Target, an acyl carrier protein from Micromonosporaceae: MTADAIPPTEDIQQWLTERVAHYLDRAIADIEPDVPLAEYGVDSVYVASVFGEAEERYGVRLEPATAWDHPTVEALSKHLHSLLVLPAAPAEVPVGRAPE

Starting antibody Fv: VH: EVQLLESGGGLVQPGGSLRLSCAASGFTFEKNDMAWVRQAPGKGLEWVSLLIQSNGRQYYADSVKGRFTISRDNSKNTLFLQMNRLRVEDTAVYFCVRIGQYGAKQSELWGRGTLVTVSS VL: DIQMTQSPSTLSASVGDRVTMTCRASQTIQKLLAWYQQKPGKAPKLLIYQASTLQSGIPSRFSGSGSGTEFTLTISSLQPDDVATYYCQQGYVLLTFGLGTKVEIK

Computed backbone of the complex, before any changes:
């Protein structure tokens, strides 16, 4: 994984906004980044569809319930970015590294 | 014109197998998530299985996990449910359901159901 | 799993009565609740989604309310055509149905 392969959070947010708008059949401008998805009527099955696209696009693993821990497009985008930067299973501290 | 038509139900002995089919028409089948829901005679609704279009993920109710398999053939606009090691408690009408997309719940579509009877 | 408890299991009322039934979830499901009507021998029909949004083509005598763990379906003036079983369904963790409330005319 390289820095060139990791999109910034803003790009993830734009993409996610577009996909949520698509599944809701609403204009992209109608999807506010700080409004909980459940308020748009997004349920776990619709989340599963969006997350299926995110898994294919970004190569991550997402469970639908994750949306309720990160309930807005903005929060989800930050979470997705964190998964790309910091893989879920961090490596053990290599021999010879010491905290200062 | 837009419809789901289930078939493949019938009488089977405990331990047997059946394969249900659901023929879809009048919409773009491959773009939709699909589900099976069942209803035992005189009882309530129970979801059985869900197939997510975007990544092919399959979900199952605990009562059928390991025994039932959901699948689809997009070239034939057909959803399937393979049911193995059937039990008497699997006796139900099985409904094919298109999960609503593009406007959420309001575009949900149900078939008329097919009866599965598991009896010795 | 999220358990959905409906009450009462059976409800008898006269034509014109206000009818109320409840659905309780074992954990919060926010507003991710749908109500269905089912008549014998028919597939279920969606009435209300997102707890309170009336489906197109459903008579305005039907209404829904609630959030979190407790939800209500109301029929403001019961009609003979409303004799059916009513199911709630949560959409928070995949989907689970309640056991239903059967509505009968006295």
């Amino acid at each position: 994984m390289t820095a060139d392969a990791i999109p910034p959070t803003e790009d993830i947010q734009q993409w996610l906004t577009e996909r949520v708008a698509h599944y809701l059949d609403r204009a992209i401008a109608d999807i506010e980044p700080d409004v909980p998805l459940a308020e748009y009527g997004v349920d776990s099955v619709y989340v599963a569809s969006v997350f299926g696209e995110a898994e294919e696009r970004y190569g991550v693993r997402l469970e639908p319930a994750t949306a309720w821990d990160h309930p807005t497009v903005e929060a989800l985008s930050k979470h997705l970015h964190s998964l790309l930067v910091l893989p879920a299973a961090p490596a053990e501290v290599p021999v010879g590294r010491a905290p200062e | 014109e837009v419809q789901l038509l289930e078939s493949g139900g019938g009488l089977v002995q405990p331990g047997g197998s059946l394969r249900l089919s659901c023929a879809a028409s009048g919409f773009t089948f491959e773009k939709n998530d699909m589900a099976w829901v069942r209803q035992a005679p005189g009882k309530g609704l129970e979801w059985v299985s869900l197939l997510i279009q975007s990544n092919g993920r399959q979900y199952y109710a605990d009562s059928v996990k390991g025994r039932f398999t959901i699948s689809r053939d997009n070239s034939k606009n057909t959803l399937f449910l393979q049911m193995n090691r059937l039990r008497v408690e699997d006796t139900a009408v099985y409904f094919c359901v298109r999960i609503g997309q593009y406007g959420a719940k309001q575009s949900e579509l149900w078939g008329r159901g097919t009866l599965v009877t598991v009896s010795s | 799993d999220i358990q959905m408890t409906q009450s009462p299991s059976t409800l008898s009322a006269s034509v014109g009565d206000r009818v109320t039934m409840t659905c309780r979830a074992s954990q919060t499901i926010q507003k991710l609740l749908a109500w269905y009507q089912q008549k014998p021998g028919k597939a279920p029909k969606l009435l209300i989604y997102q707890a309170s949004t009336l489906q197109s083509g459903i008579p305005s005598r039907f209404s829904g309310s609630g959030s979190g763990t407790e939800f209500t379906l109301t029929i403001s003036s019961l009609q003979p055509d409303d004799v059916a079983t009513y199911y709630c369904q949560q959409g928070y963790v995949l989907l689970t149905f309640g056991l239903g409330t059967k509505v009968e005319i006295k």

The site spans the target's helical stretch from S44 to E56, the loop G41 to D43 before it, and flanking patches around Y23 and from R61 to W68. Antibody residues are marked HC (heavy chain) or LC (light chain) and numbered sequentially along each chain; unmarked residues are the target's. All structures here are predicted, and every verdict on binding is computed from them, not measured. Each mutant is built on and compared with the reference, the best design so far.

Problem: HC D33, in CDR-H1, hydrogen-bonds to S49. Does HC D33Y strengthen or weaken the predicted complex?

Solution: Weakens it greatly, leaving no reliable pose. A bulky ring probably cannot reproduce the short carboxylate's bond to the serine.

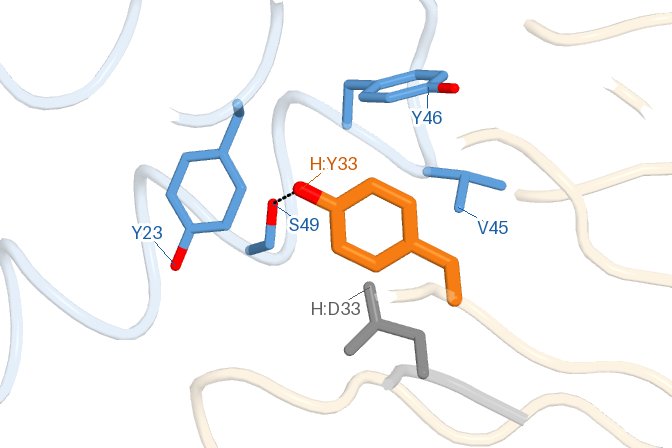
HC D33Y near V45, Y46 and S49, with the old side chain gray, the new one orange and target residues blue. Here and below, any dashes link polar atoms that lie close in one sampled model; only those that persist from model to model count as bonds in the text.

Problem: LC L32, in CDR-L1, rests against A38, D43 and W68. Is LC L32G a predicted gain, loss or wash?

Solution: A large loss, with no dependable placement on the target. Glycine has no side chain, so it likely leaves a gap between these residues.

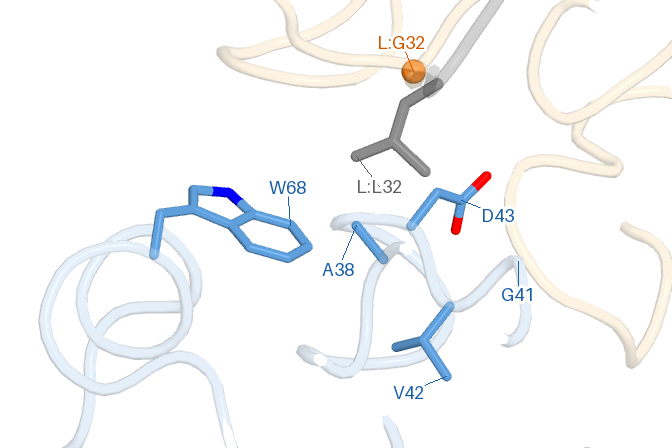
LC L32G, laid onto the earlier pose, near A38, D43 and W68.

Problem: In CDR-H2, HC I52 packs against A48, HC S54 bonds to the S49 backbone, and HC N55 bonds to E55; the latter two also touch G52. In CDR-H3, the HC A104 backbone bonds to Y46. Is predicted binding stronger or weaker with HC I52T + S54K + N55L + A104L?

Solution: Much weaker, and the pose is uncertain. Losing small polar groups along the helix may matter, but no single swap can be blamed.

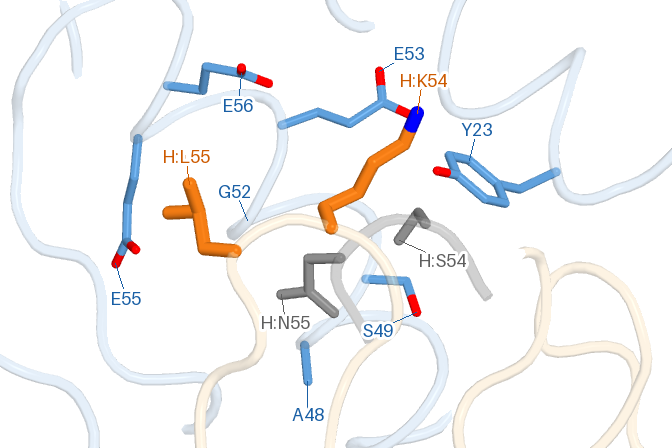
HC S54K + N55L near S49, G52 and E55.

Problem: LC V93, in CDR-L3, only grazes S44. Does LC V93L strengthen or weaken the modelled complex?

Solution: Strengthens it, and this mutant becomes the reference. Leucine brushes both S44 and A65, while the HC G100 backbone loses its bond to Y46. Extra nonpolar reach may help, though such light contacts hardly explain the gain.

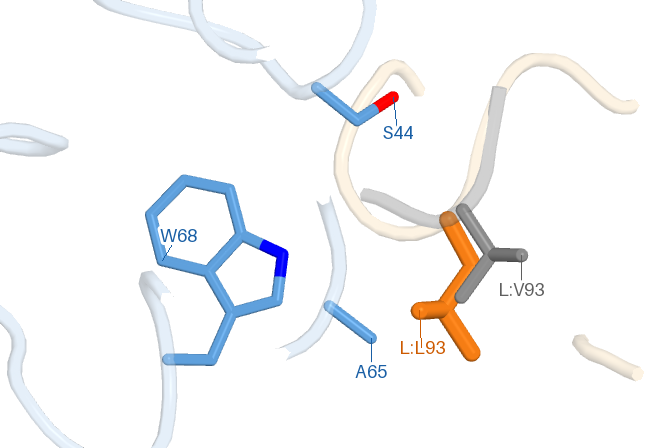
LC V93L near S44, A65 and W68.

Problem: HC R57 forms salt bridges with E55 and E63, bonds to the L62 backbone and lies against the like-charged R61. Is HC R57Y a predicted gain, loss or wash?

Solution: A heavy loss, without a trustworthy pose. Pairing with the glutamates, which neutral tyrosine cannot match, apparently outweighs any repulsion from R61.

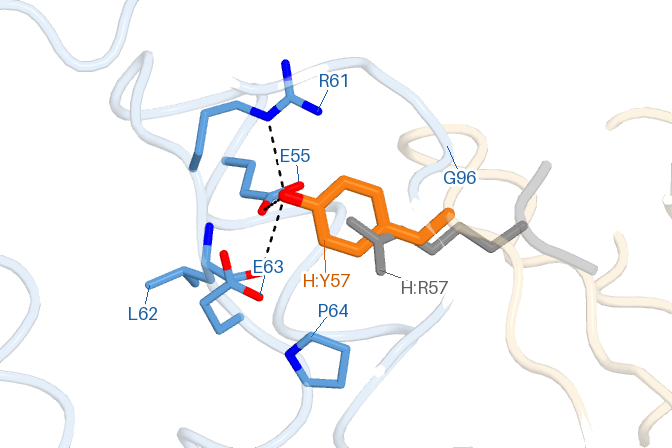
HC R57Y near E55, R61, L62 and E63.

Problem: HC Y102, in CDR-H3, leans on H22 and Y23. Should HC Y102H bind more strongly or more weakly in the model?

Solution: Neither; about equal, so the reference stays. Histidine only skims Y23 and D25, suggesting that the tyrosine's packing contributes little here.

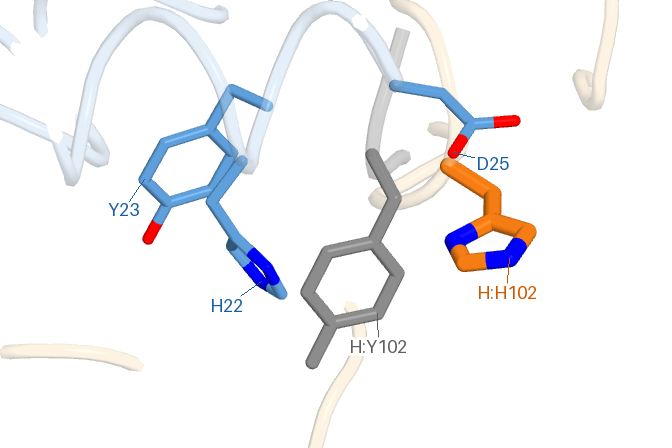
HC Y102H near H22, Y23 and D25.

Problem: HC N55 touches G52 and bonds to E55. LC K31 has no lasting contact, LC L32 sits against A38, G41, D43 and W68, and the LC L94 backbone bonds to S44. Does HC N55S + LC K31E + LC L32V + LC L94W strengthen or weaken the predicted complex?

Solution: Weakens it sharply. HC S55 loses the E55 bond, LC V32 keeps only D43, and LC E31 stays out of contact. LC W94 retains the backbone bond and reaches P64. The lost packing at LC 32 is a plausible cause, though it is not isolated.

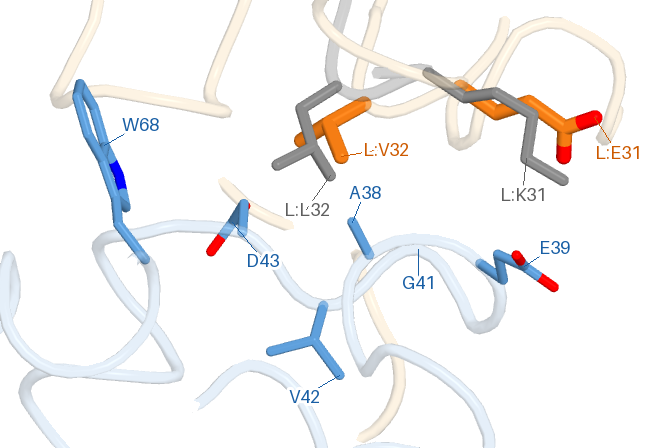
LC K31E + L32V near A38, G41, D43 and W68.

Problem: HC I52 packs against A48. Is HC I52V a predicted gain, loss or wash?

Solution: A loss. Valine still meets A48, so the contacts offer no clear explanation. With one less carbon, it may fit less snugly in this reference.

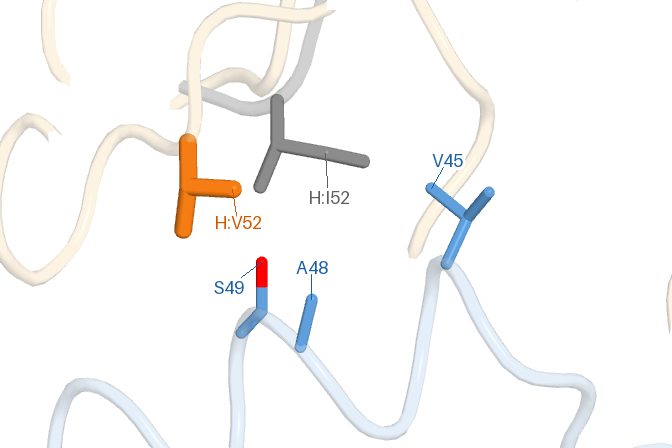
HC I52V near V45, A48 and S49.

Problem: LC Q30, in CDR-L1, lies against A38. Is predicted binding stronger or weaker with LC Q30S?

Solution: Far weaker, with no convincing pose. Serine may be too short to reach A38, although that modest contact scarcely accounts for so large a drop.

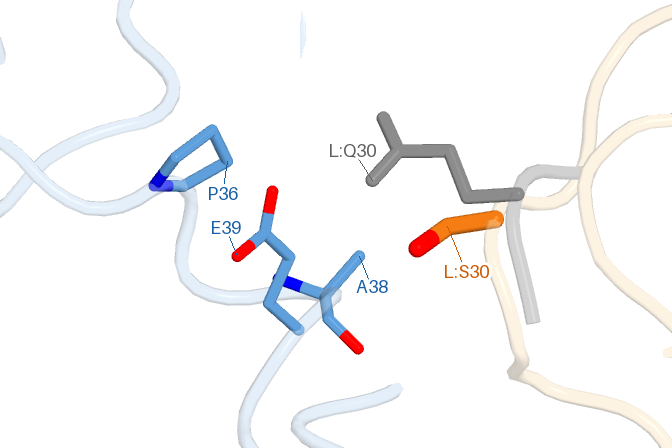
LC Q30S, laid onto the earlier pose, near P36, A38 and E39.

Problem: HC N55 bonds to E55, HC R57 pairs with E55 and E63, and HC Y102 touches H22 and Y23. LC Y92 packs on W68 and bonds to it through its backbone. Does HC N55G + HC R57Y + HC Y102H + LC Y92L strengthen or weaken the modelled complex?

Solution: Weakens it severely, and the pose is unresolved. HC R57Y does as much alone, so this says little about the other swaps.

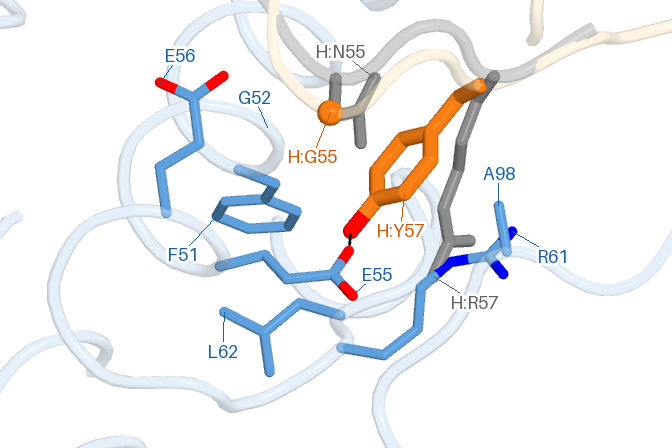
HC N55G + R57Y near G52, E55 and R61.

Problem: HC D33 and HC S54 both bond to S49, LC L32 fits among A38, G41, D43 and W68, and LC Y92 holds W68. Is HC D33W + HC S54W + LC L32I + LC Y92K a predicted gain, loss or wash?

Solution: A large loss, with no credible pose. Tryptophans could crowd the helix around S49, echoing HC D33Y, but the LC swaps may contribute too.

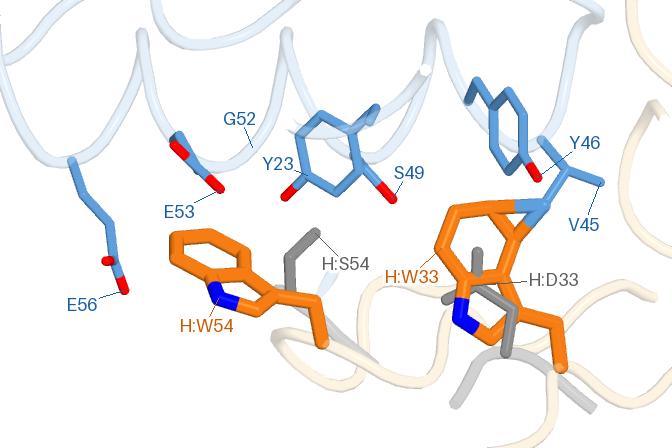
HC D33W + S54W near Y46, S49 and G52.

Problem: HC Y59, in CDR-H2, rests on P64. Is modelled binding stronger or weaker with HC Y59H?

Solution: Much weaker, and the placement is unreliable. The smaller ring may not reach far enough toward P64, but the contacts leave the size of the effect unexplained.

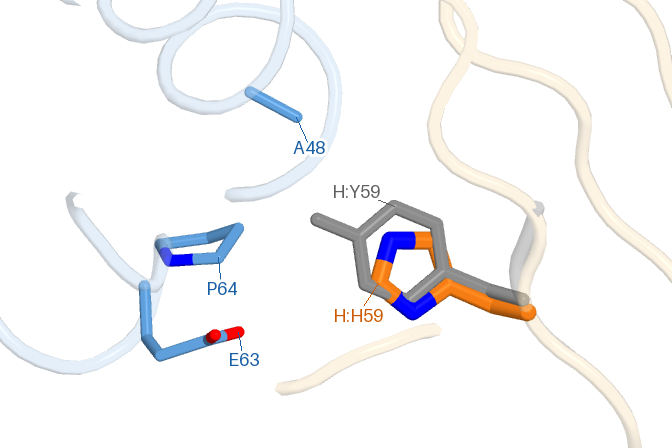
HC Y59H, laid onto the earlier pose, near A48, E63 and P64.

Problem: LC G91, in CDR-L3, hydrogen-bonds to S44 through its backbone. Does LC G91R strengthen or weaken the predicted complex?

Solution: Strengthens it, giving a new reference. Arginine keeps the S44 bonds, packs against D43 and forms a salt bridge with it. Elsewhere, HC D33 gains contact with V45 and HC Q101 with Y46, while HC Y102 leaves H22 and LC L32 leaves A38. The added charge pair is the likely benefit.

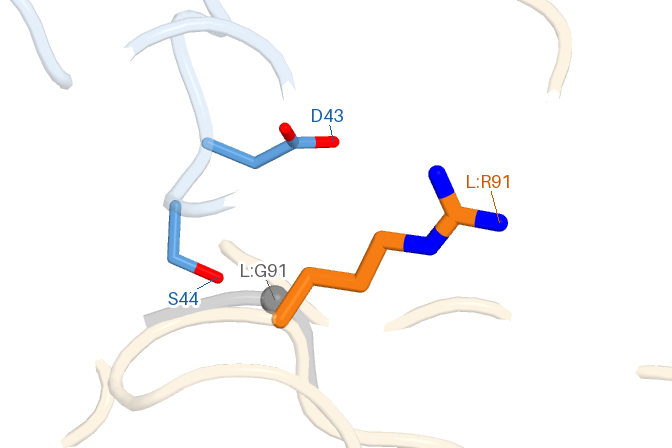
LC G91R near D43 and S44.

Problem: HC I52 meets A48, LC Y92 holds W68, LC L93 brushes S44, A65 and W68, and the LC L94 backbone bonds to S44. Is HC I52M + LC Y92I + LC L93K + LC L94S a predicted gain, loss or wash?

Solution: A loss. HC M52 touches A48 and S49, LC K93 meets W68 and E100, and LC S94 bonds to P99 instead of S44. LC I92 barely reaches W68. HC Y102 gains contacts with D43 and Y46, but HC D33 and HC L50 leave V45. A looser hold on S44, V45 and W68 may outweigh the additions.

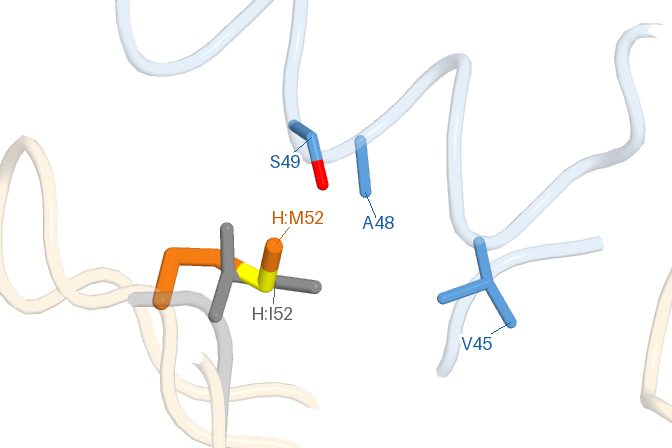
HC I52M near V45, A48 and S49.

Problem: HC L50 packs against V45, HC Q53 bonds to Y23, LC R91 grips D43 and S44, and LC L95 grazes V45. Is predicted binding stronger or weaker with HC L50F + HC Q53P + LC R91V + LC L95T?

Solution: Far weaker, with no settled pose. Valine cannot form the D43 salt bridge, and proline may distort CDR-H2, but the effects cannot be separated.

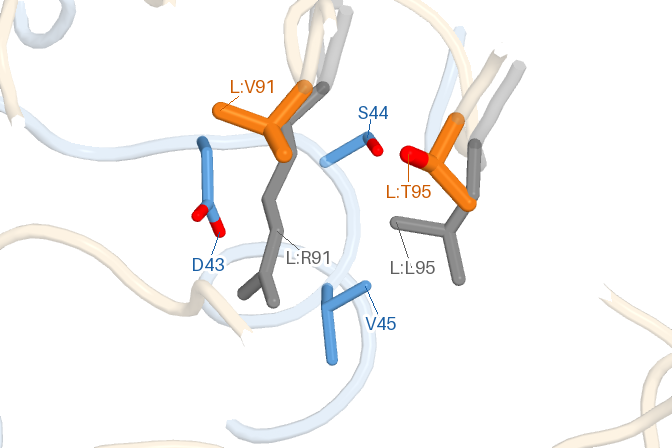
LC R91V + L95T near D43, S44 and V45.

Problem: In this reference, HC Y59 only skims E63 and P64, HC Y102 skims D43, and LC L95 skims V45. HC G103 has no stable contact. Does HC Y59R + HC Y102H + HC G103V + LC L95F strengthen or weaken the modelled complex?

Solution: Strengthens it, and all these swaps enter the reference. HC R59 forms a salt bridge with E63. HC H102 packs on Y23 and D25 and bonds to H22 and Y46. HC V103 makes a backbone bond with Y23 and nestles against L24, G41 and Y46, while LC F95 packs on V45. Turning marginal positions into firm contacts probably helps, but the credit belongs to the set.

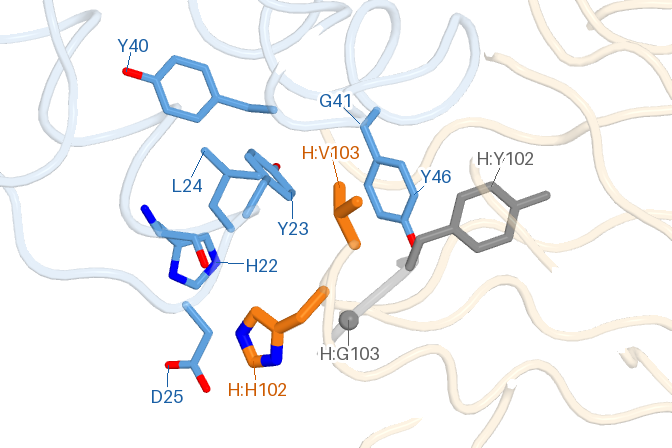
HC Y102H + G103V near H22, Y23, L24 and Y46, with the old binder laid onto the new pose.

Problem: HC I52 meets A48, HC Q58 grazes R97, HC H102 engages H22, Y23, D25 and Y46, and LC Y92 holds W68. Is HC I52V + HC Q58A + HC H102G + LC Y92L a predicted gain, loss or wash?

Solution: A loss. HC V52 and LC L92 keep their partners, and HC A58 makes no steady contact. HC G102 merely brushes its neighbors, HC V103 loses L24 and G41, and HC L50 leaves V45. A slackened CDR-H3 is a plausible, unproven cause.

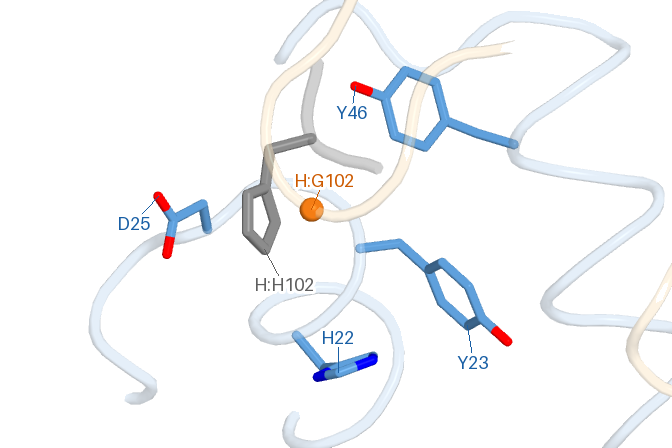
HC H102G near H22, Y23, D25 and Y46.

Problem: HC I52 still packs against A48. On the present reference, is predicted binding stronger or weaker with HC I52V alone?

Solution: Neither; about equal, and the reference stands. Valine keeps A48, and HC R59 gains contact with P64. This swap was costly earlier, so the contacts added since may cushion it.

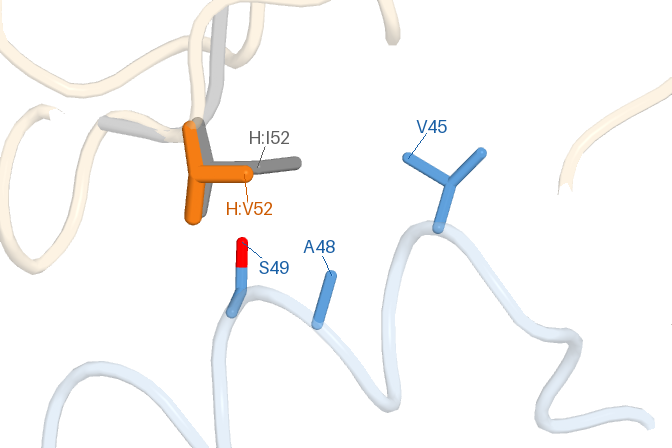
HC I52V near V45, A48 and S49.

The best design carries HC Y59R + Y102H + G103V and LC G91R + V93L + L95F. It has a confidently modelled interface and is predicted to bind far better than the start.

Final sequence: VH: EVQLLESGGGLVQPGGSLRLSCAASGFTFEKNDMAWVRQAPGKGLEWVSLLIQSNGRQRYADSVKGRFTISRDNSKNTLFLQMNRLRVEDTAVYFCVRIGQHVAKQSELWGRGTLVTVSS VL: DIQMTQSPSTLSASVGDRVTMTCRASQTIQKLLAWYQQKPGKAPKLLIYQASTLQSGIPSRFSGSGSGTEFTLTISSLQPDDVATYYCQQRYLLFTFGLGTKVEIK

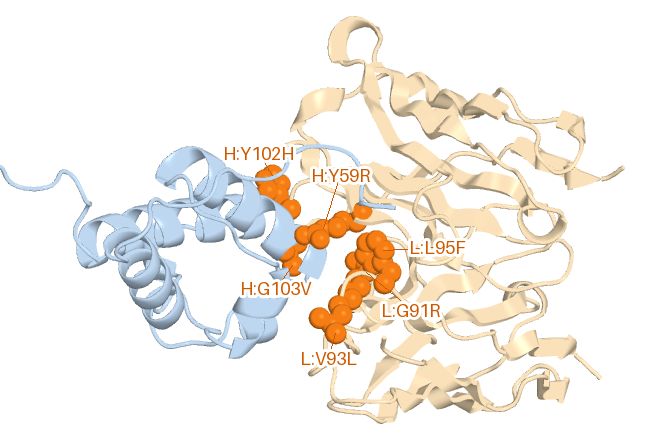
The whole final complex, with the target pale blue, the binder pale orange and the changed side chains as orange spheres.

The predictions favor positive charge facing this target's acidic residues: arginine at LC 91 for D43 and at HC 57 for E55 and E63, with HC R59 also pairing with E63. Along the helix they favor small polar side chains at HC 33, 54 and 55, and nonpolar cover of V45 and A48 from HC L50, HC I52, HC I99 and LC F95. LC L32 and LC Y92 hold W68, LC L93 reaches A65, and the CDR-L3 backbone bonds to S44. HC H102 and HC V103 engage the Y23 and Y46 patch, though their benefit appears only within a group of swaps.

The predictions argue against bulky rings at HC 33, tyrosine at HC 57, histidine at HC 59, and shortening LC Q30 or LC L32. Valine at HC 52 brings no predicted gain, and whether it is tolerated depends on the rest of the interface.